The starting design was a nanobody modelled against a cupin domain-containing protein from Rhizobium leguminosarum, with all three CDR loops touching the target.

Target sequence: MATALKVELASLRQGDGLTAAFEGRAHEAPVSFFEVDMKEGGSVPLHRHPYAELWIVADGEVAFTVDGESGPARIGEVVIVPAGIAHCFQNTGRGRLQMTCIHASDTFITEWL

Starting design: QVQLVESGGGLVQTGDSLRLSCAASGRTFNIYSMGWFRQAPGKERELVAAIFFLGGDEYYADFAKGRFTISRDNAKNMLYLRMSSLKPEDTAVYYCAASKNPGDKMDVGTVDYWGQGTQVTVSS

Predicted structure:
């Protein structure tokens, strides 16, 4: 009989901050995610993945570029980054950005551009 | 390809301060999580401090908290470890480390690039 498995989010955190990473491969799950907690002015440079990615903003404000088109995203919005499409983002809000980034893969695969 | 070269090690006395430097070459430095590890003779290599790429947050091992400060200068491709209030227990080879995986927790088995190490010896 299968039972639910639980992982403490705190056990996935990087260092003393709140940013956490989950790779589904370690848990026989087909998706991976980051819980991003990024300092004001932080950014991720241009890159792409062989799979789609979804961004869900929990707090703060992000400026993105996806396939050369830029825009903001804020609480209540989901950004969809299709497989193979180049993208980047920056915390342009005041304070920290809190955002869940879901990767349609059991491991993180990133091509920096 | 990233190459890491540590410097600044040496022999110091208990209570002294020392700054280790790590010069990085190759691709843009700002996409790596970076850290300092140390290894005393007969002991396992252990994480001292790290700076994580994605959130920008720092980590310090319990023995380093309040005494060591990690920092980076992306323009110069440099990582630093300022060590103060040094103790004989801090004697070890110190290694600069980098990981290209944004999700890495800076575990020994998942670090992608290592320096050759620099010896720090703290006499009593």
């Amino acid at each position: 009989m299968a039972t639910a498995l639980k992982v403490e989010l705190a056990s996935l955190r990087q260092g003393d901050g709140l940013t956490a990473a989950f790779e589904g491969r370690a848990h026989e799950a087909p998706v991976s995610f980051f819980e991003v907690d990024m300092k004001e002015g932080g950014s991720v440079p241009l890159h792409r993945h062989p799979y789609a990615e979804l961004w869900i903003v929990a707090d703060g404000e992000v400026a993105f570029t996806v396939d050369g088109e830029s825009g903001p995203a804020r609480i209540g919005e989901v950004v969809i980054v299709p497989a193979g499409i180049a993208h980047c983002f920056q915390n342009t809000g005041r304070g920290r950005l809190q955002m869940t980034c879901i990767h349609a893969s059991d491991t993180f695969i990133t091509e920096w551009l | 390809q990233v190459q890491l070269v540590e410097s600044g090690g040496g022999l110091v006395q208990t209570g002294d301060s020392l700054r280790l430097s790590c010069a990085a070459s190759g691709r843009t430095f700002n996409i790596y999580s970076m850290g300092w590890f140390r290894q005393a003779p007969g002991k396992e290599r252990e994480l001292v401090a790290a700076i994580f790429f994605l959130g920008g947050d720092e980590y310090y091992a319990d023995f380093a908290k309040g005494r060591f400060t990690i920092s980076r200068d992306n323009a110069k491709n440099m990582l630093y470890l300022r060590m103060s209030s040094l103790k004989p227990e801090d004697t070890a080879v110190y290694y600069c480390a980098a990981s290209k995986n944004p999700g890495d927790k800076m575990d020994v088995g998942t670090v992608d690039y290592w320096g050759q190490g620099t010896q720090v010896t703290v006499s009593s």

In CDR2, L54 lay against target T19, F34 and V36, F53 against target V44, P45 and W112, and F52 and D57 to Y59 along the target's Q14–G17 loop. I31 of CDR1 also met target P45 and W112, while CDR3 reached target S11, L12, Q14 and F34. Numbering is sequential along each chain and follows no antibody scheme.

All structures and changes in binding were predicted rather than measured. Each mutant was compared with the parent sequence, the best design up to that point.

Given G103Y, the binder was predicted to bind far worse. This CDR3 glycine had only grazed target Q14, A21 and F34, and the mutant could not be placed reliably. There may have been too little room for an aromatic ring.

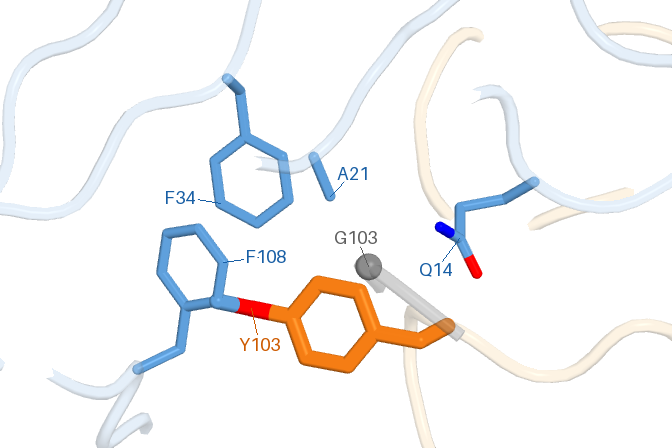
G103Y beside target Q14, A21, F34 and F108, with the old side chain in gray, the new in orange and target residues in blue. In every panel, a dashed line is a polar contact in that particular model; some don't hold up in repeat predictions, and the text doesn't count them.

Under R27F/F52N, the computed interaction was strongly disfavoured. R27 in CDR1 had only brushed target W112 and L113, whereas F52 had rested on target Q14 and G15. Losing that ring was a plausible cause, but the mutant had no dependable pose and the mutations were not separated.

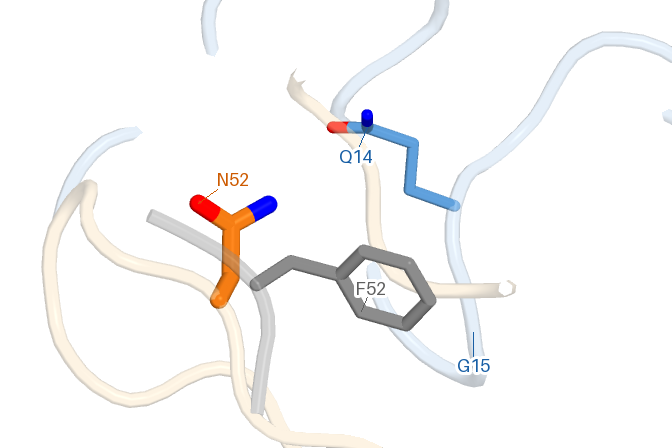
F52N laid onto the parent's pose, beside target Q14 and G15.

Per the model, D104N probably impaired recognition of the target. D104 in CDR3 had hydrogen-bonded to target Q14 through its backbone, which asparagine shares. With the mutant's placement uncertain, the contacts did not explain the loss.

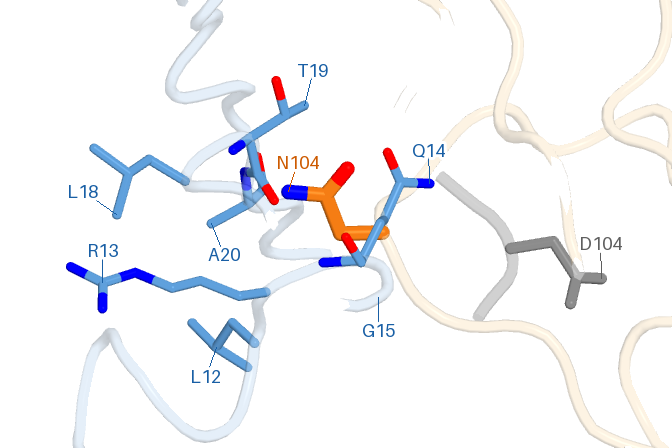
D104N laid onto the parent's pose, near target L12 to G15 and L18 to A20.

The L54F/D104G/K105R change seemed to help predicted binding. F54 kept the leucine's partners and added target M38, V44 and F89, suggesting that the ring filled this hydrophobic pocket more completely. G104 made a backbone hydrogen bond with target T19, and R105 lay along target S11 to R13, bonding to the R13 backbone. Their individual shares were unresolved here, and all three entered the parent sequence.

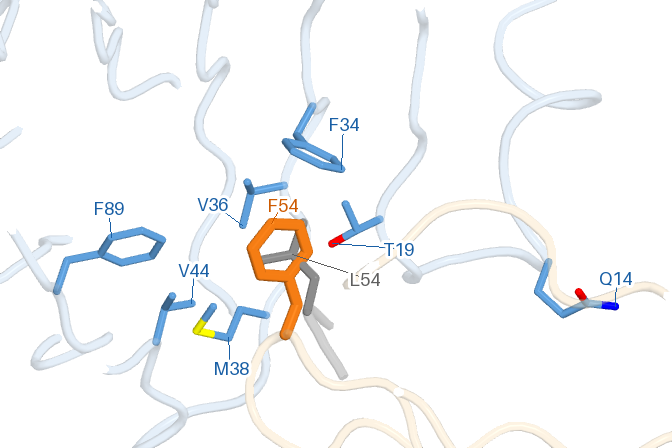
L54F among target T19, F34, V36, M38, V44 and F89.

With G55K/G104H, the binder was expected to bind much more weakly. G55 in CDR2 had skimmed target M38, K39, G42 and S43, and G104 had bonded to the backbone of target T19. No reliable pose emerged, perhaps because large side chains prevented the close approach that glycine allows at either site.

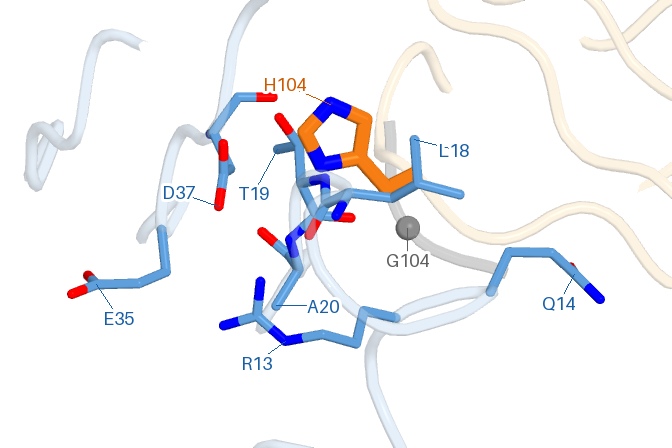
G104H laid onto the parent's pose, near target R13, Q14, T19 and E35.

Under Y32S/G56N, the modelled interaction was strongly favoured. Position 32 in CDR1 had no lasting target contact before or after, and N56 traded the glycine's backbone bond to target K39 for a light touch on S43. The binder shifted, however, bringing its F29 onto target I109, T110 and E111 while its I31 lost packing against target W112. The gain may have come from this repositioning, though neither mutation could be credited alone. Both were carried forward.

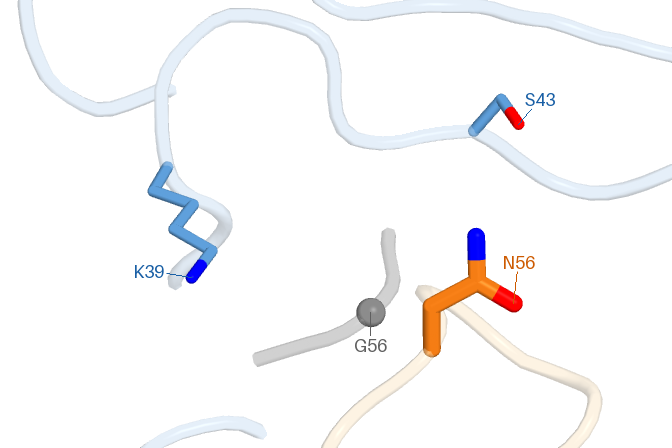
G56N beside target K39 and S43.

According to the model, Y59M probably enhanced recognition. Methionine covered target G15 and D16 as tyrosine had, but new hydrogen bonds joined the binder's Y60 backbone to target D16 and its R105 to the target's G15 backbone. The slimmer, flexible side chain may have let this loop settle closer. M59 joined the parent sequence.

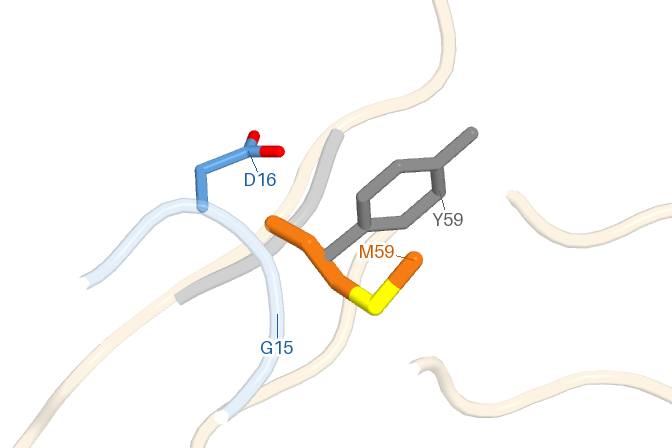
Y59M against target G15 and D16.

The F54L/M59Y change appeared to hurt computed binding. Leucine still reached target F34 and V44 but no longer T19, V36, M38 or F89, and the hydrogen bonds that had arrived with M59 disappeared. Either reversion could have contributed.

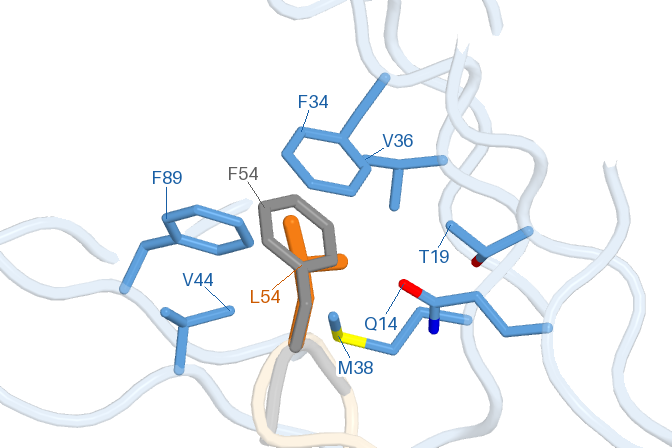
F54L among target T19, F34, V36, M38, V44 and F89.

Given R27S, the binder was predicted to bind better. Neither residue at this CDR1 position touched the target consistently, so the contacts offered no explanation. S27 was retained in the parent sequence.

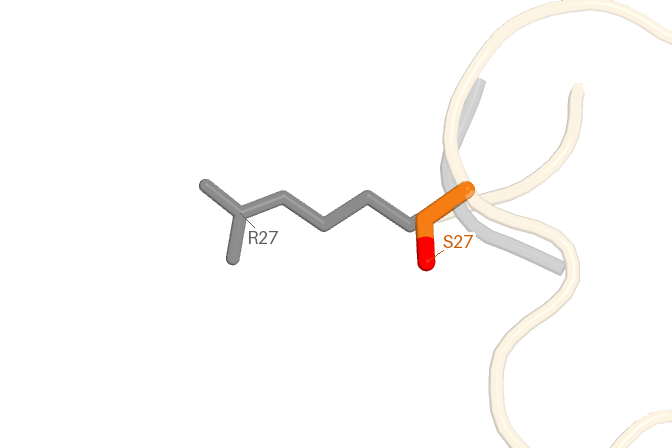
R27S, with no target residue close enough to be drawn.

With F54L alone, the modelled interaction was disfavoured. Leucine touched target W112 but gave up T19, V36, M38 and F89, while the binder's G55 and D57 lost hydrogen bonds to target S43 and Q14, respectively. This mutant isolated the value of F54, whose ring probably both filled the pocket and positioned the surrounding loop.

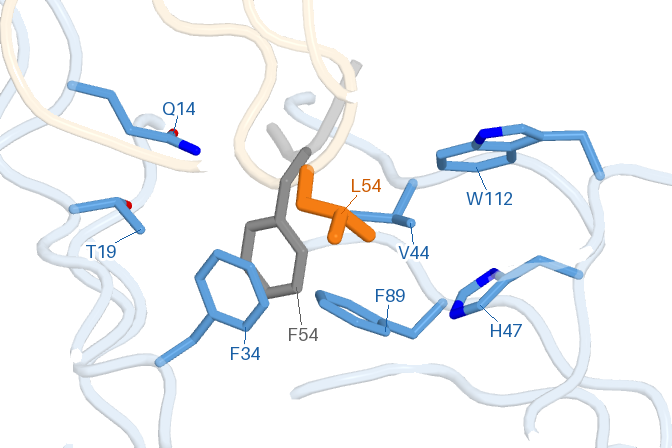
F54L near target T19, F34, V44, F89 and W112.

Per the model, D57M probably impaired recognition severely. Methionine lay along target Q14, D16 and G17 but could not replace the aspartate's hydrogen bond to Q14. The binder's N30 and I31 also lost their bonds to target T110 and W112. A short polar group apparently suited this loop better than added nonpolar surface.

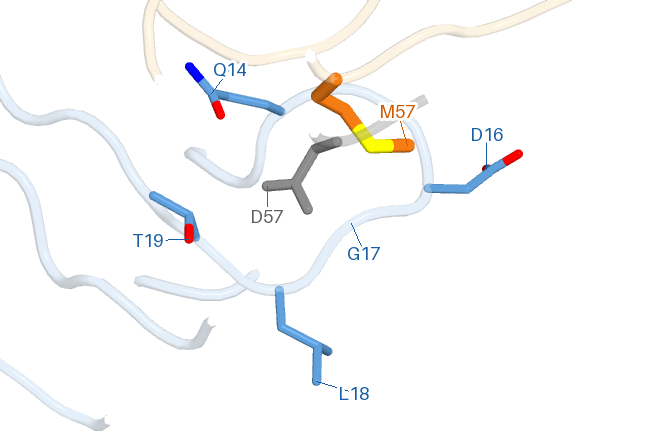
D57M beside target Q14 and D16 to T19.

The F54W/D57F/G103N change seemed to hurt predicted binding greatly. W54 kept target F34 and V44 but met H47, T110 and W112 instead of the rest of the pocket, as though too large for it. F57 lacked the bond to target Q14, and the binder's backbone bonds to target D16 and S43 were lost. New contacts from N103 to target L12 and A21 did not offset the combined cost.

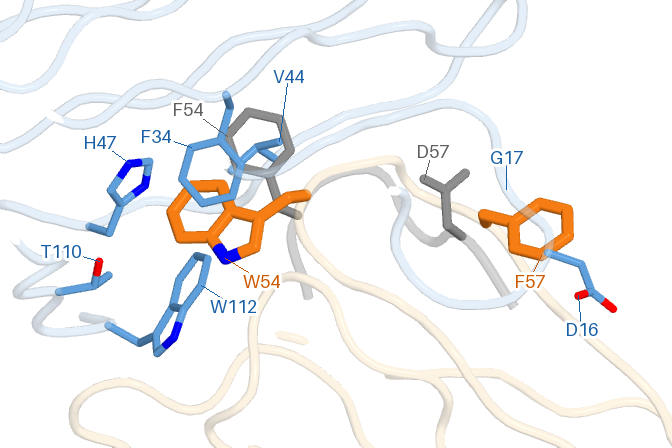
F54W and D57F with target D16, G17, F34, V44 and W112.

Carrying F29Y/F54D, the binder was expected to bind far worse. Y29 kept target I109 but lost T110 and E111. D54 retained the backbone bond to target Q14, yet rested only on F34 and W112. Placing a charge in hydrophobic surroundings is generally costly and probably mattered here, although F29Y may have shared the blame.

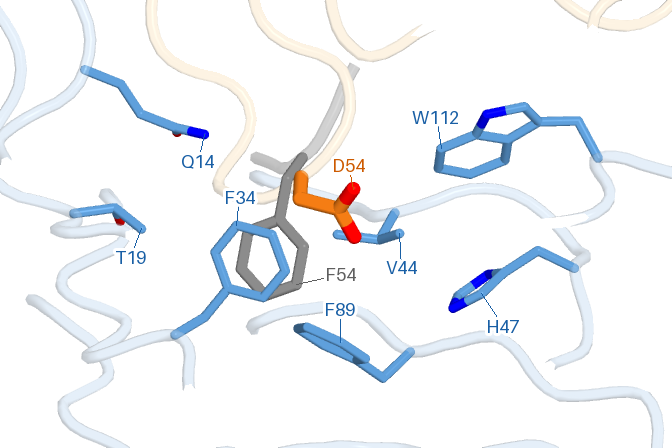
F54D near target Q14, F34, V44, F89 and W112.

Under D57E/P102E, the computed interaction was heavily disfavoured. E57 preserved the charge but lost the hydrogen bond to target Q14, suggesting that side-chain length mattered. In CDR3, P102 had rested on target A21, E23 and F108, and of these E102 kept only F108, while gaining Q14 and F34. Losing proline's rigidity, or placing an acid near target E23, may have added to the penalty.

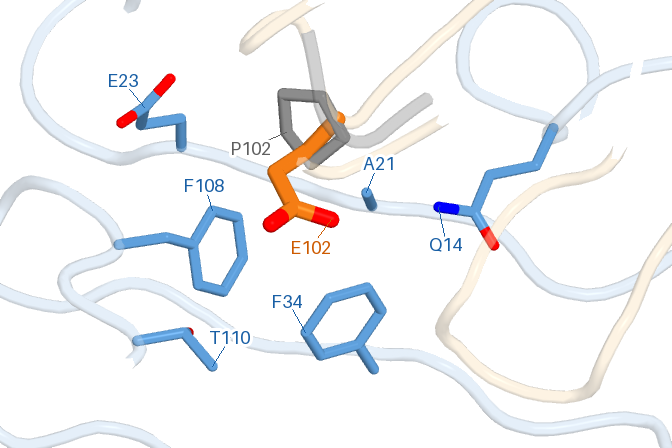
P102E among target Q14, A21, E23, F34 and F108.

In the model, N30S/F54M probably weakened recognition. S30 in CDR1 kept the hydrogen bonds to target T110 but not the one to the F108 backbone. M54 reached target F34, V44 and F89 while missing T19, V36 and M38, so a flexible hydrophobic chain seemed only a partial substitute for the ring. Either loss could have been responsible.

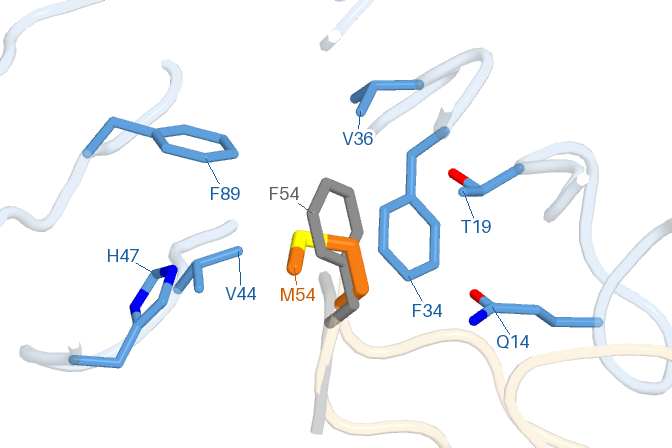
F54M among target T19, F34, V36, V44 and F89.

The I31Y/F53M change appeared to hurt modelled binding badly. Both new side chains lay against target W112, yet the binder's F29 came away from target I109 to E111. Repacking around the tryptophan may have dislodged this part of CDR1.

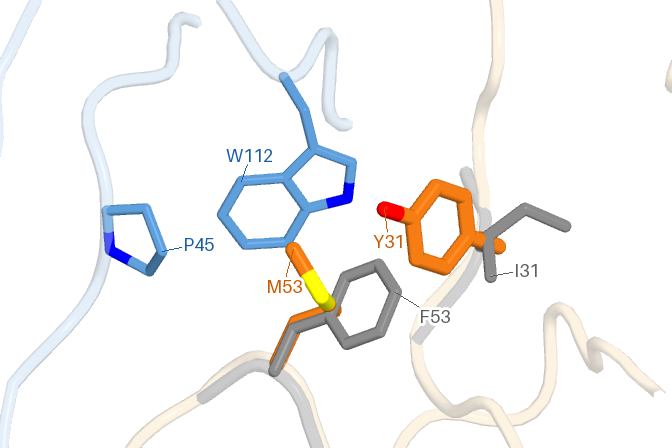
F53M and I31Y beside target P45 and W112.

Given F52I/F53W/N56L, the binder was predicted to bind far less well. The pose changed: W53 left target W112 for a patch including T19, A21 and F34, and L56 entered the hydrophobic pocket instead of bonding to target S43. The binder's F54 lost target T19 and V36, and I52 lost target G15. The new hydrophobic groups may have competed with F54 for its site.

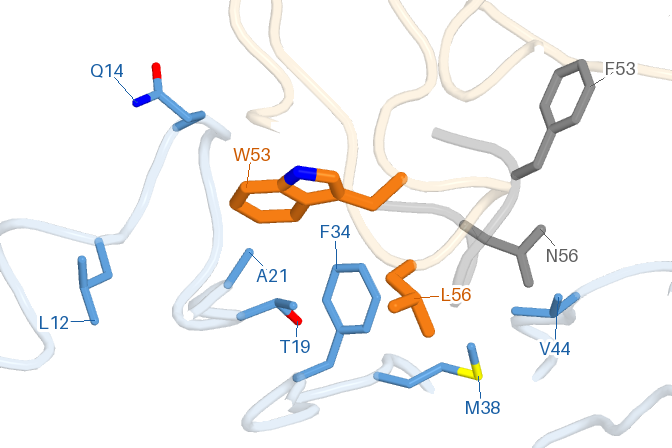
F53W and N56L near target Q14, T19, A21, F34 and V44, with the old binder laid onto the new pose.

Under D57G/G104S, the predicted interaction was disfavoured. G57 had no side chain to bond with target Q14, and S104 touched target L12 but lost the glycine's backbone bond to R13, keeping that to G15. The binder's F54 also slipped from target T19 and V36, suggesting that the effects spread to the pocket.

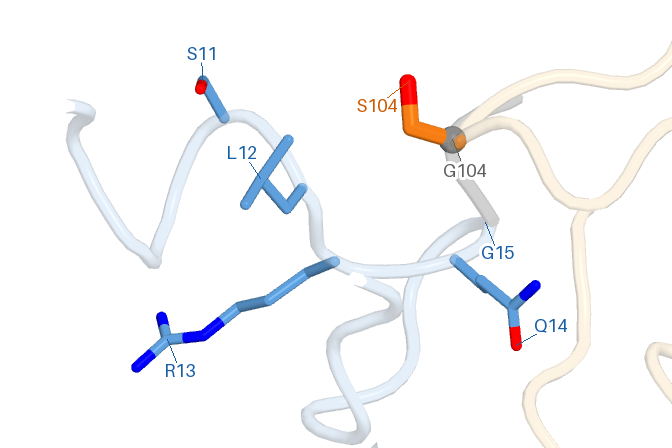
G104S beside target S11 to G15.

Per the model, F52M probably impaired recognition. Methionine kept target Q14 but lost G15, and the binder's G55 and N56 no longer bonded to target S43. A flat ring probably braced CDR2 against the target better than a flexible chain did.

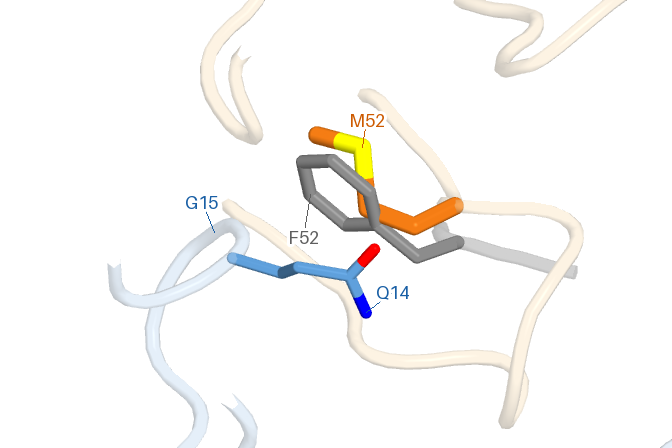
F52M against target Q14 and G15.

The best design overall carried R27S/Y32S/L54F/G56N/Y59M/D104G/K105R. It was predicted to bind far better than the starting design, and its interface was modelled with confidence.

Final design: QVQLVESGGGLVQTGDSLRLSCAASGSTFNISSMGWFRQAPGKERELVAAIFFFGNDEMYADFAKGRFTISRDNAKNMLYLRMSSLKPEDTAVYYCAASKNPGGRMDVGTVDYWGQGTQVTVSS

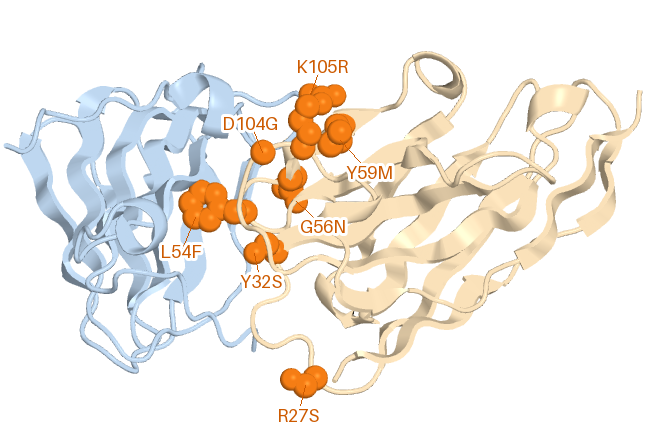
The final complex, with the target in pale blue, the binder in pale orange and side chains that differ from the start as orange spheres.

Taken together, the predictions favoured phenylalanine at binder position 54, in the pocket formed by target T19, F34, V36, M38, V44 and F89. Leucine was poorer there, as were mutants that included methionine, tryptophan or aspartate. Along the target's R13–G17 loop, they favoured an aromatic ring at binder position 52, a short hydrogen-bonding aspartate at 57 and methionine over tyrosine at 59. The binder's G104 supplied backbone bonds to that loop and R105 a salt bridge to target D16, although neither mutation was tested alone.

On the other flank, the favoured pose laid the binder's aromatic F29, polar N30 and hydrophobic I31 and F53 along target F108 to W112, with N56 bonded to target S43. Serine was preferred to arginine at binder position 27 despite making no steady contact. The predictions argued against bulk at the binder's glycines 55, 103 and 104, against charge in the pocket, and against larger hydrophobic neighbours that could displace F54, though most of that evidence came from combined mutations.